User: How can a small binder grip a helical surface where glycines and alanines, which offer little side chain to hold, lie among hydrophobic and charged residues? The target is a bacterial four helix bundle protein.

Target sequence: MSYIYEKLDVWQKAIQFAGDVIESVSRMSSKDHHQEVLQKTEGSAANIAGAIAMGKSYSSKHDFARHLYQSRGSLYKTMTLLELLKRKHLITEEIFADFDSRGNQLTAMLTALIKSIYAPKSDNGKQPS

Starting minibinder, 64 residues: MAIEPKTPEERERFERALEAAVGAILEFKSPRVRAQLAKSIAQAFGYDPEAFKEELREKLKELQ

Folding the sequences together gives this model.
Amino acid sequence: MSYIYEKLDVWQKAIQFAGDVIESVSRMSSKDHHQEVLQKTEGSAANIAGAIAMGKSYSSKHDFARHLYQSRGSLYKTMTLLELLKRKHLITEEIFADFDSRGNQLTAMLTALIKSIYAPKSDNGKQPS
Amino acid sequence: MAIEPKTPEERERFERALEAAVGAILEFKSPRVRAQLAKSIAQAFGYDPEAFKEELREKLKELQ
């Protein structure tokens, strides 16, 4: 129960975050002087969800953890690119603040899930499936 | 690299993960959001991204 729900919960939050980032970024200018950064942001955001989805299909906790690390790497890249977009005035301070808060929450969830895979099993409610 | 489930339990897990991904993608109204998510999901599951996108477009038409 808990391991499957943990995978589903982080997945649900990741795909919603990715979709919202892509939607926000896609409203920006399509002219080519910023097109590369916008496209990199969209792709990086999508990969947050894709890596978790791939990991969810494995029964091996170590394979799942490897994909969670990949997702967290894509999340860090996305947050760095969002900061750049804010500095270029391509997203507002308010939009950036929302994504920054949600990105930090998702980072914490990914980190906690990774740690639970390597934690001793005599502790509380996180268990491998 | 395609994910190949080896047991009925692994196949069900694979199908549930994919079904959840499809459901989440279809909730987005923006075609660009759906396309970007579909590309990443297809690559993660080992599907051809263009074939997967077309399948999602067909599902969306059926839901109208």
């Amino acid at each position: 129960m808990s391991y499957i729900y943990e995978k589903l919960d982080v997945w649900q939050k990741a795909i919603q975050f990715a979709g919202d980032v892509i939607e926000s970024v896609s409203r920006m200018s399509s002219k080519d002087h910023h097109q590369e950064v916008l496209q990199k942001t969209e792709g990086s955001a999508a990969n947050i969800a894709g890596a978790i989805a791939m990991g969810k299909s494995y029964s091996s906790k170590h394979d799942f953890a490897r994909h969670l690390y990949q997702s967290r790497g894509s999340l860090y890249k996305t947050m760095t690119l969002l900061e750049l977009l804010k500095r270029k005035h391509l997203i507002t301070e308010e939009i950036f603040a929302d994504f920054d808060s949600r990105g930090n929450q998702l980072t914490a969830m990914l980190t906690a899930l990774i740690k639970s895979i390597y934690a001793p099993k005599s502790d509380n409610g996180k268990q491998p499936s | 690299m395609a994910i190949e489930p080896k047991t009925p339990e692994e196949r069900e897990r694979f199908e549930r993960a994919l079904e959840a991904a499809v459901g989440a993608i279809l909730e987005f109204k923006s075609p660009r959001v759906r396309a970007q998510l579909a590309k990443s999901i297809a690559q993660a599951f080992g599907y051809d991204p263009e074939a997967f996108k077309e399948e999602l477009r067909e599902k969306l038409k059926e839901l109208q």

Expert: It has to match the surface in both shape and polarity. In the starting model, the binder's first helix lies against target W11, I15, K56 and S57, while its second runs from around target I22 and E42 toward A53 and M54. All structures here are computed, and every verdict on binding is a prediction from a modelled interface, not a measurement.

User: What does R32→Y do in the binder's second helix?

Expert: It is predicted to be strongly deleterious. Binder R32 packs against target S26 and forms a salt bridge with target E42. Tyrosine cannot supply that positive charge, and the mutant has no reliable modelled pose, so its new contacts are unknown.

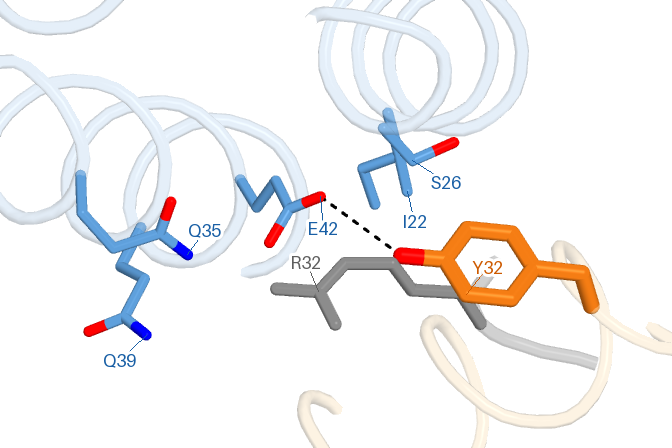
R32→Y near target S26 and E42, with the old side chain in gray, the new one in orange and target residues in blue. The close-ups each come from a single predicted structure, whose polar contacts are dashed; only those that persist from model to model count as bonds in the text.

User: And R32→L at the same position?

Expert: This too is predicted to be strongly deleterious, with no dependable placement on the target. Leucine suits a helix and is smaller than tyrosine, which suggests that the missing charge or reach matters more than ring bulk.

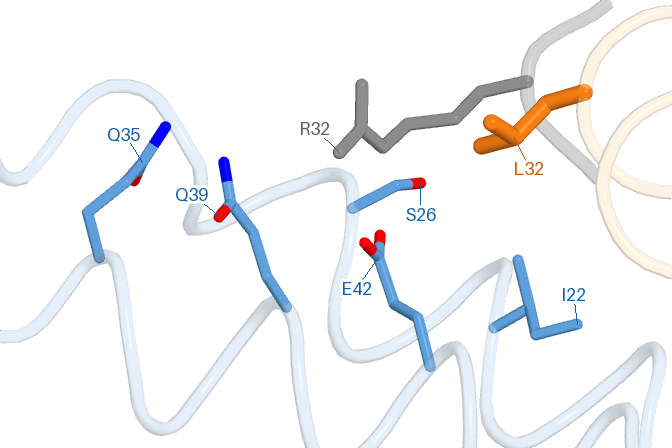
R32→L with target I22, S26 and E42.

User: What about A24→E in the first helix?

Expert: The substitution is predicted to be strongly deleterious. Binder A24 rests its methyl group on target I15, and with glutamate the model cannot settle on a pose. A larger, charged side chain is probably hard to accommodate against that hydrophobic residue.

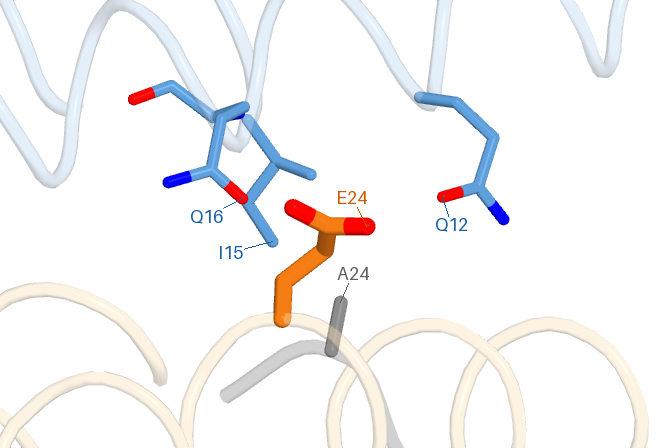
A24→E, laid onto the earlier design's pose, with target Q12, I15 and Q16.

User: How does R32→V fare?

Expert: Valine is predicted to be strongly deleterious and yields no trustworthy complex. Short and uncharged, it has no way to reproduce arginine's salt bridge to target E42.

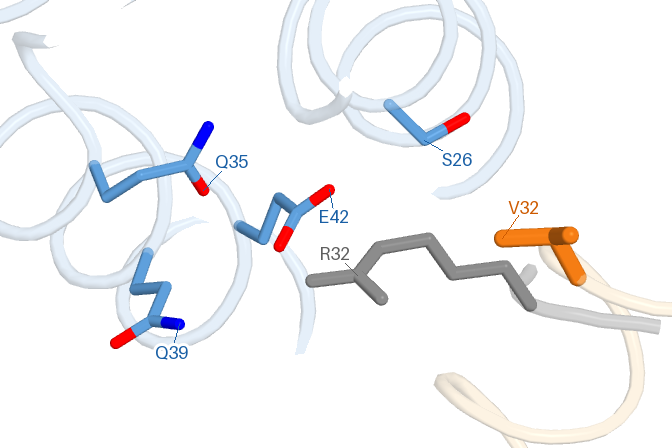
R32→V with target S26, Q39 and E42.

User: What happens with R13→W in the first helix?

Expert: It is predicted to be deleterious. Binder R13 lies against target S57, whereas tryptophan meets target K7 and the pose shifts. Binder E9 and E10 gain contact with target Y58, but binder L37 leaves target I15. The new contacts apparently do not make up for the original seating, so the starting design remains the best design so far.

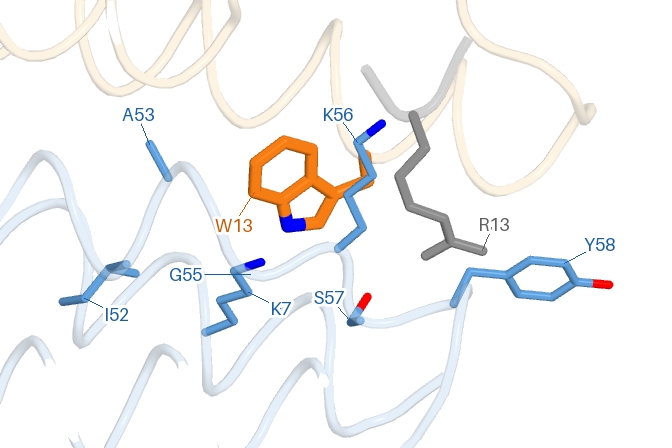
R13→W with target K7, K56, S57 and Y58.

User: And A21→M, further along that helix?

Expert: The mutant is predicted to be deleterious. Binder A21 packs against target W11, and methionine keeps that contact while also reaching target A53. The contacts alone do not explain the decline, though the longer side chain may crowd a space that suits alanine.

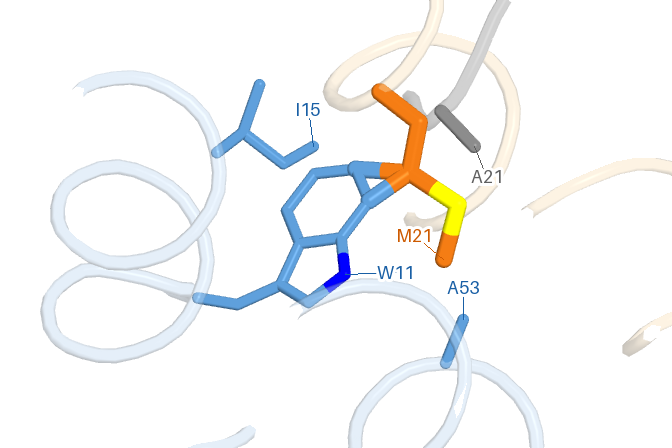
A21→M with target W11, I15 and A53.

User: What does F45→I do in the second helix?

Expert: Isoleucine here is predicted to be deleterious. Like the phenylalanine, it touches target A53. Elsewhere, binder A17 gains target W11, binder E27 hydrogen-bonds to target Q16, and binder I41 replaces L37 against target I15. A branched side chain may support this end of the interface less well than a flat ring.

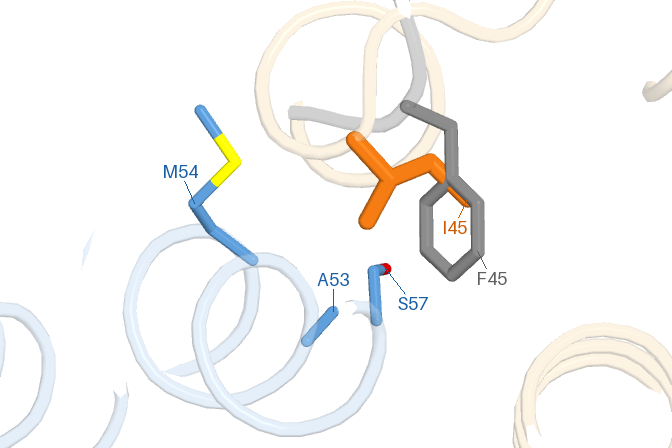
F45→I with target A53, M54 and S57.

User: What about F14→L in the first helix?

Expert: This is predicted to be beneficial. Binder F14 packs against target S57, which leucine only grazes, while binder A24 gains contact with target W11. The smaller side chain may let the helix settle more favorably. F14→L is carried forward in the best design so far.

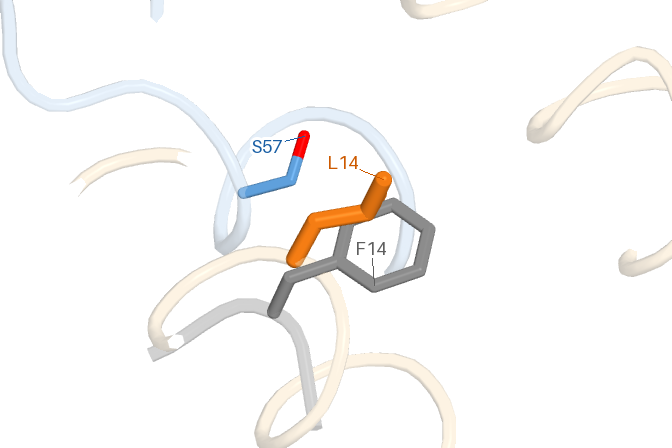
F14→L with target S57.

User: On that background, how does F45→M do?

Expert: It is predicted to be strongly deleterious. Binder F45 now contacts target A53 and M54, and methionine keeps both. The losses lie elsewhere, as binder I3, R13 and A17 part from target M54, S59 and K56, respectively. The rigid ring may help position these neighbors in a way that a flexible chain cannot.

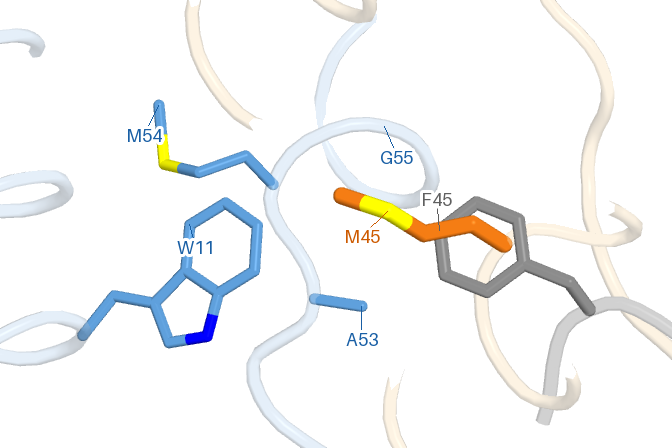
F45→M with target W11, A53 and M54.

User: And R32→I?

Expert: Isoleucine is predicted to be strongly deleterious, leaving no credible pose. As with tyrosine, leucine and valine, it removes the charge that pairs with target E42. Similar outcomes from such different shapes point to the salt bridge as the likely requirement.

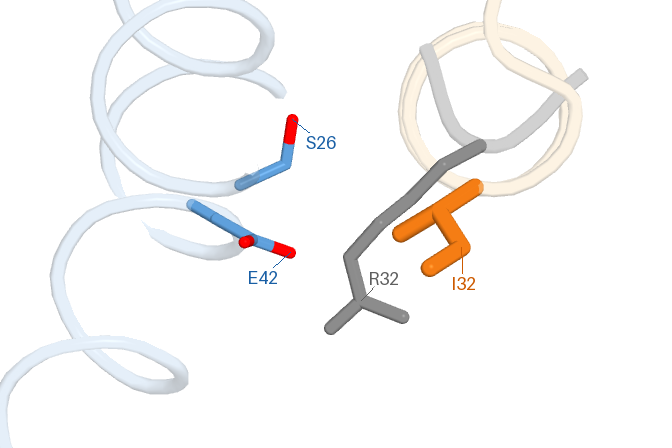
R32→I, laid onto the earlier design's pose, with target S26 and E42.

User: What does Q36→V do, one helical turn away?

Expert: The substitution is predicted to be beneficial. Binder Q36 packs against target I22 and E42 and hydrogen-bonds to the latter. Valine retains the packing without the hydrogen bond. Binder A24, R32 and A44 also lose their respective contacts with target W11, S26 and M54. A compact nonpolar group beside I22 may be worth more than all of these. Q36→V joins F14→L in the best design so far.

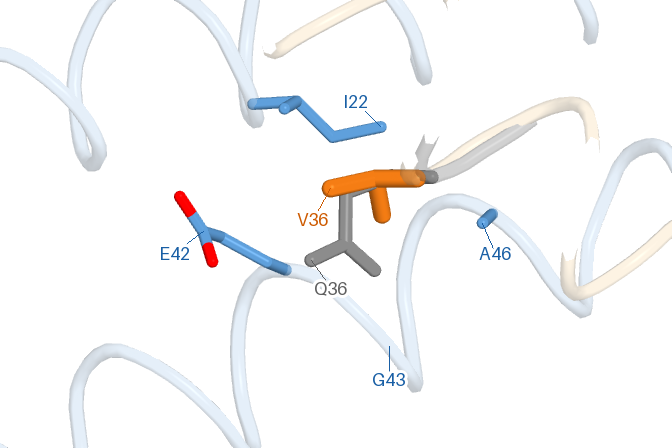
Q36→V with target I22, E42, G43 and A46.

User: What about I3→L in the binder's N-terminal loop?

Expert: It is predicted to be neutral. Both isomers lie against target M54, so the position of the branch seems to matter little. The best design so far keeps I3.

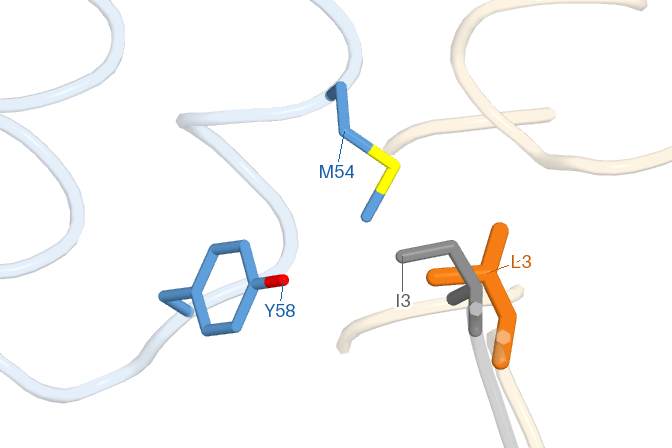
I3→L with target M54 and Y58.

User: How does V33→N fare in the second helix?

Expert: Asparagine is predicted to be strongly deleterious. Binder V33 nestles against target G19, I22 and E23, and the mutant has no convincing pose. Although similar in size, asparagine would probably bury a polar amide where valine offers a nonpolar surface.

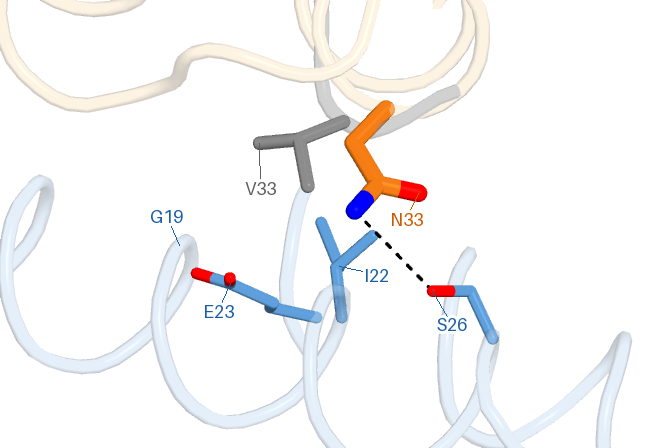
V33→N with target G19, I22 and E23.

User: And R13→E?

Expert: This charge reversal is predicted to be strongly deleterious. Binder R13 now stretches along target S57, Y58 and S59, whereas glutamate only brushes target K56. Binder A17 loses target S57, binder F45 loses target M54, and binder S40 loses its hydrogen bond to the backbone of target N47. Together with the tryptophan result, this suggests that arginine's long, flexible shape, and perhaps its charge, suits this edge of the site.

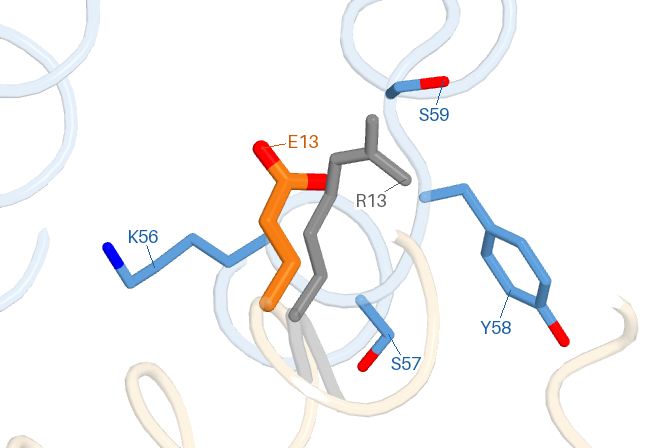
R13→E with target K56, S57, Y58 and S59.

User: What happens with V33→F?

Expert: Phenylalanine is predicted to be strongly deleterious, and the binder cannot be placed with confidence. The ring is nonpolar but probably too large for valine's space against target G19, I22 and E23. Taken with asparagine, it implies that both size and polarity matter here.

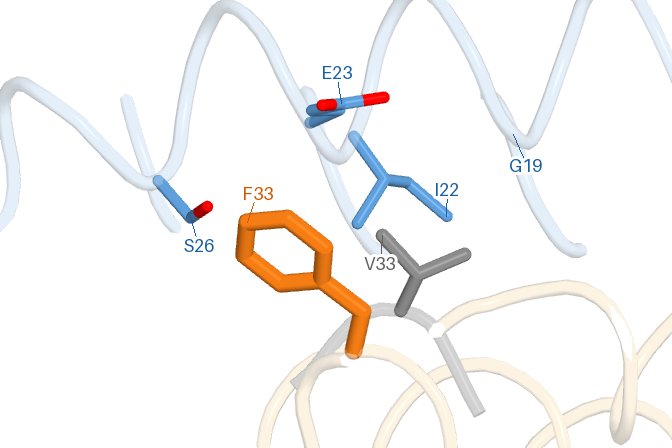
V33→F with target G19, I22 and E23.

User: What about A44→V in the second helix?

Expert: It is predicted to be strongly deleterious. Binder A44 sits against target G50, and valine keeps that contact and adds target M54. Glycine lets helices approach closely, so the extra methyl groups may wedge them apart. Valine's weaker preference for helices could also contribute.

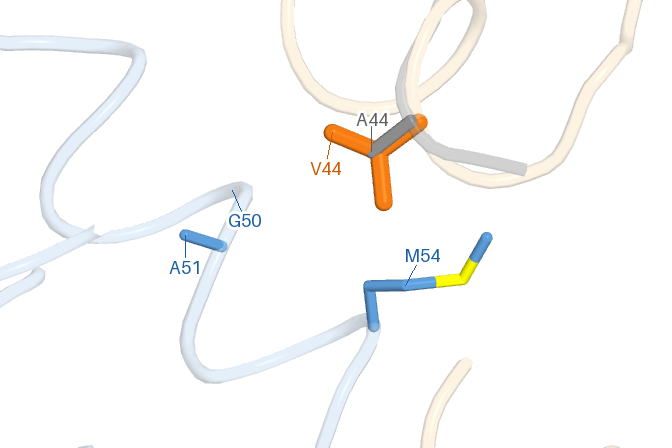
A44→V with target G50, A51 and M54.

User: And Y47→L, in the loop after that helix?

Expert: This mutant is predicted to be beneficial. Neither tyrosine nor leucine makes a consistent contact with the target, but binder L14 gains target M54 and binder A24 regains target W11. The effect appears indirect, perhaps through how the binder's helices pack together. Y47→L is added to the best design so far.

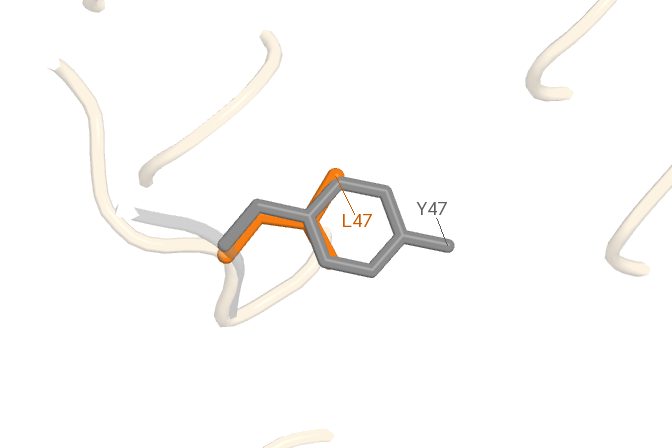
Y47→L, with no target residue close enough to be drawn.

User: What does F45→W do?

Expert: Tryptophan is predicted to be strongly deleterious. It keeps phenylalanine's contacts with target A53 and M54, reaches target W11 and hydrogen-bonds to the backbone of A53. However, binder I3, R13 and L14 lose target Y58, S57 and M54, respectively. The larger ring seems to gain its contacts at its neighbors' expense, so F45 stays.

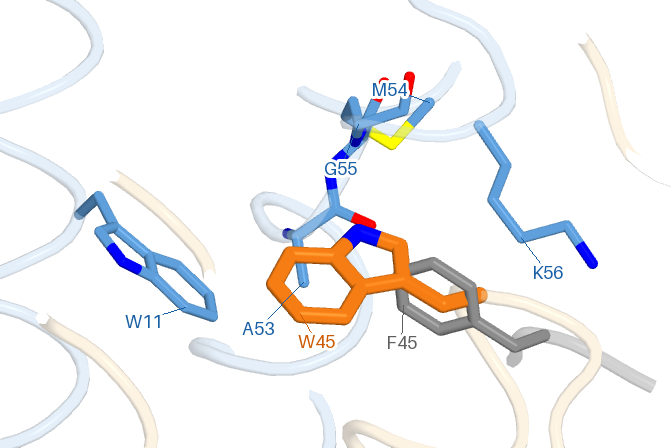
F45→W with target W11, A53 and M54.

User: Which design is best overall?

Expert: The one carrying F14→L + Q36→V + Y47→L. It is predicted to be a large improvement over the start, and its interface is modelled with confidence.

Final sequence: MAIEPKTPEERERLERALEAAVGAILEFKSPRVRAVLAKSIAQAFGLDPEAFKEELREKLKELQ

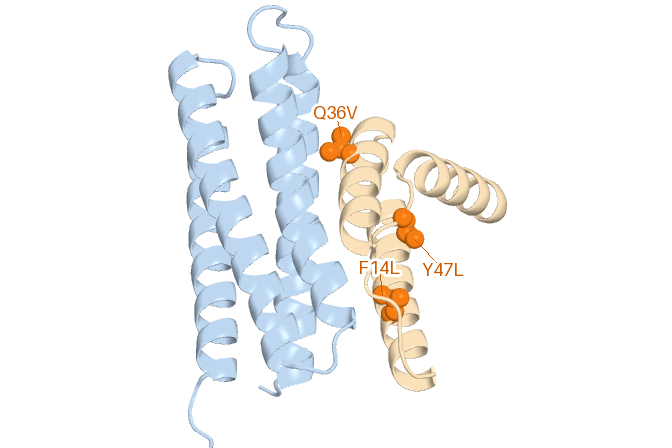
The whole final complex, with the target in pale blue, the binder in pale orange and the side chains that differ from the start as orange spheres.

User: What does this target want from a binder?

Expert: The predictions favor a closely fitting, largely nonpolar face with arginines near its ends. Binder R32 supplies the salt bridge to target E42, and binder R13 follows target S57 to S59. Between them, valines at binder positions 33 and 36 pack around target I22, while alanine is preferred at 21, 24 and 44, facing the target's W11 and I15 patch and G50. Phenylalanine fits best of the residues tried at binder position 45, against target A53 and M54. Leucine is favored at 14, and at 47, where it appears to act indirectly.

Binder F28, L37 and S40 also carry the modelled interface, the first two by packing against target I15 and nearby residues, and S40 by hydrogen-bonding to target A46 and N47. None of them is varied here, so their preferences are unknown.

The predictions argue against hydrophobic replacements for either arginine, acidic residues at binder positions 13 and 24, a polar or bulky residue at 33, and enlarging the close-packed alanines. An added contact is not enough in itself, since methionine at 21, valine at 44 and tryptophan at 45 all touch more of the target and are all predicted to be deleterious.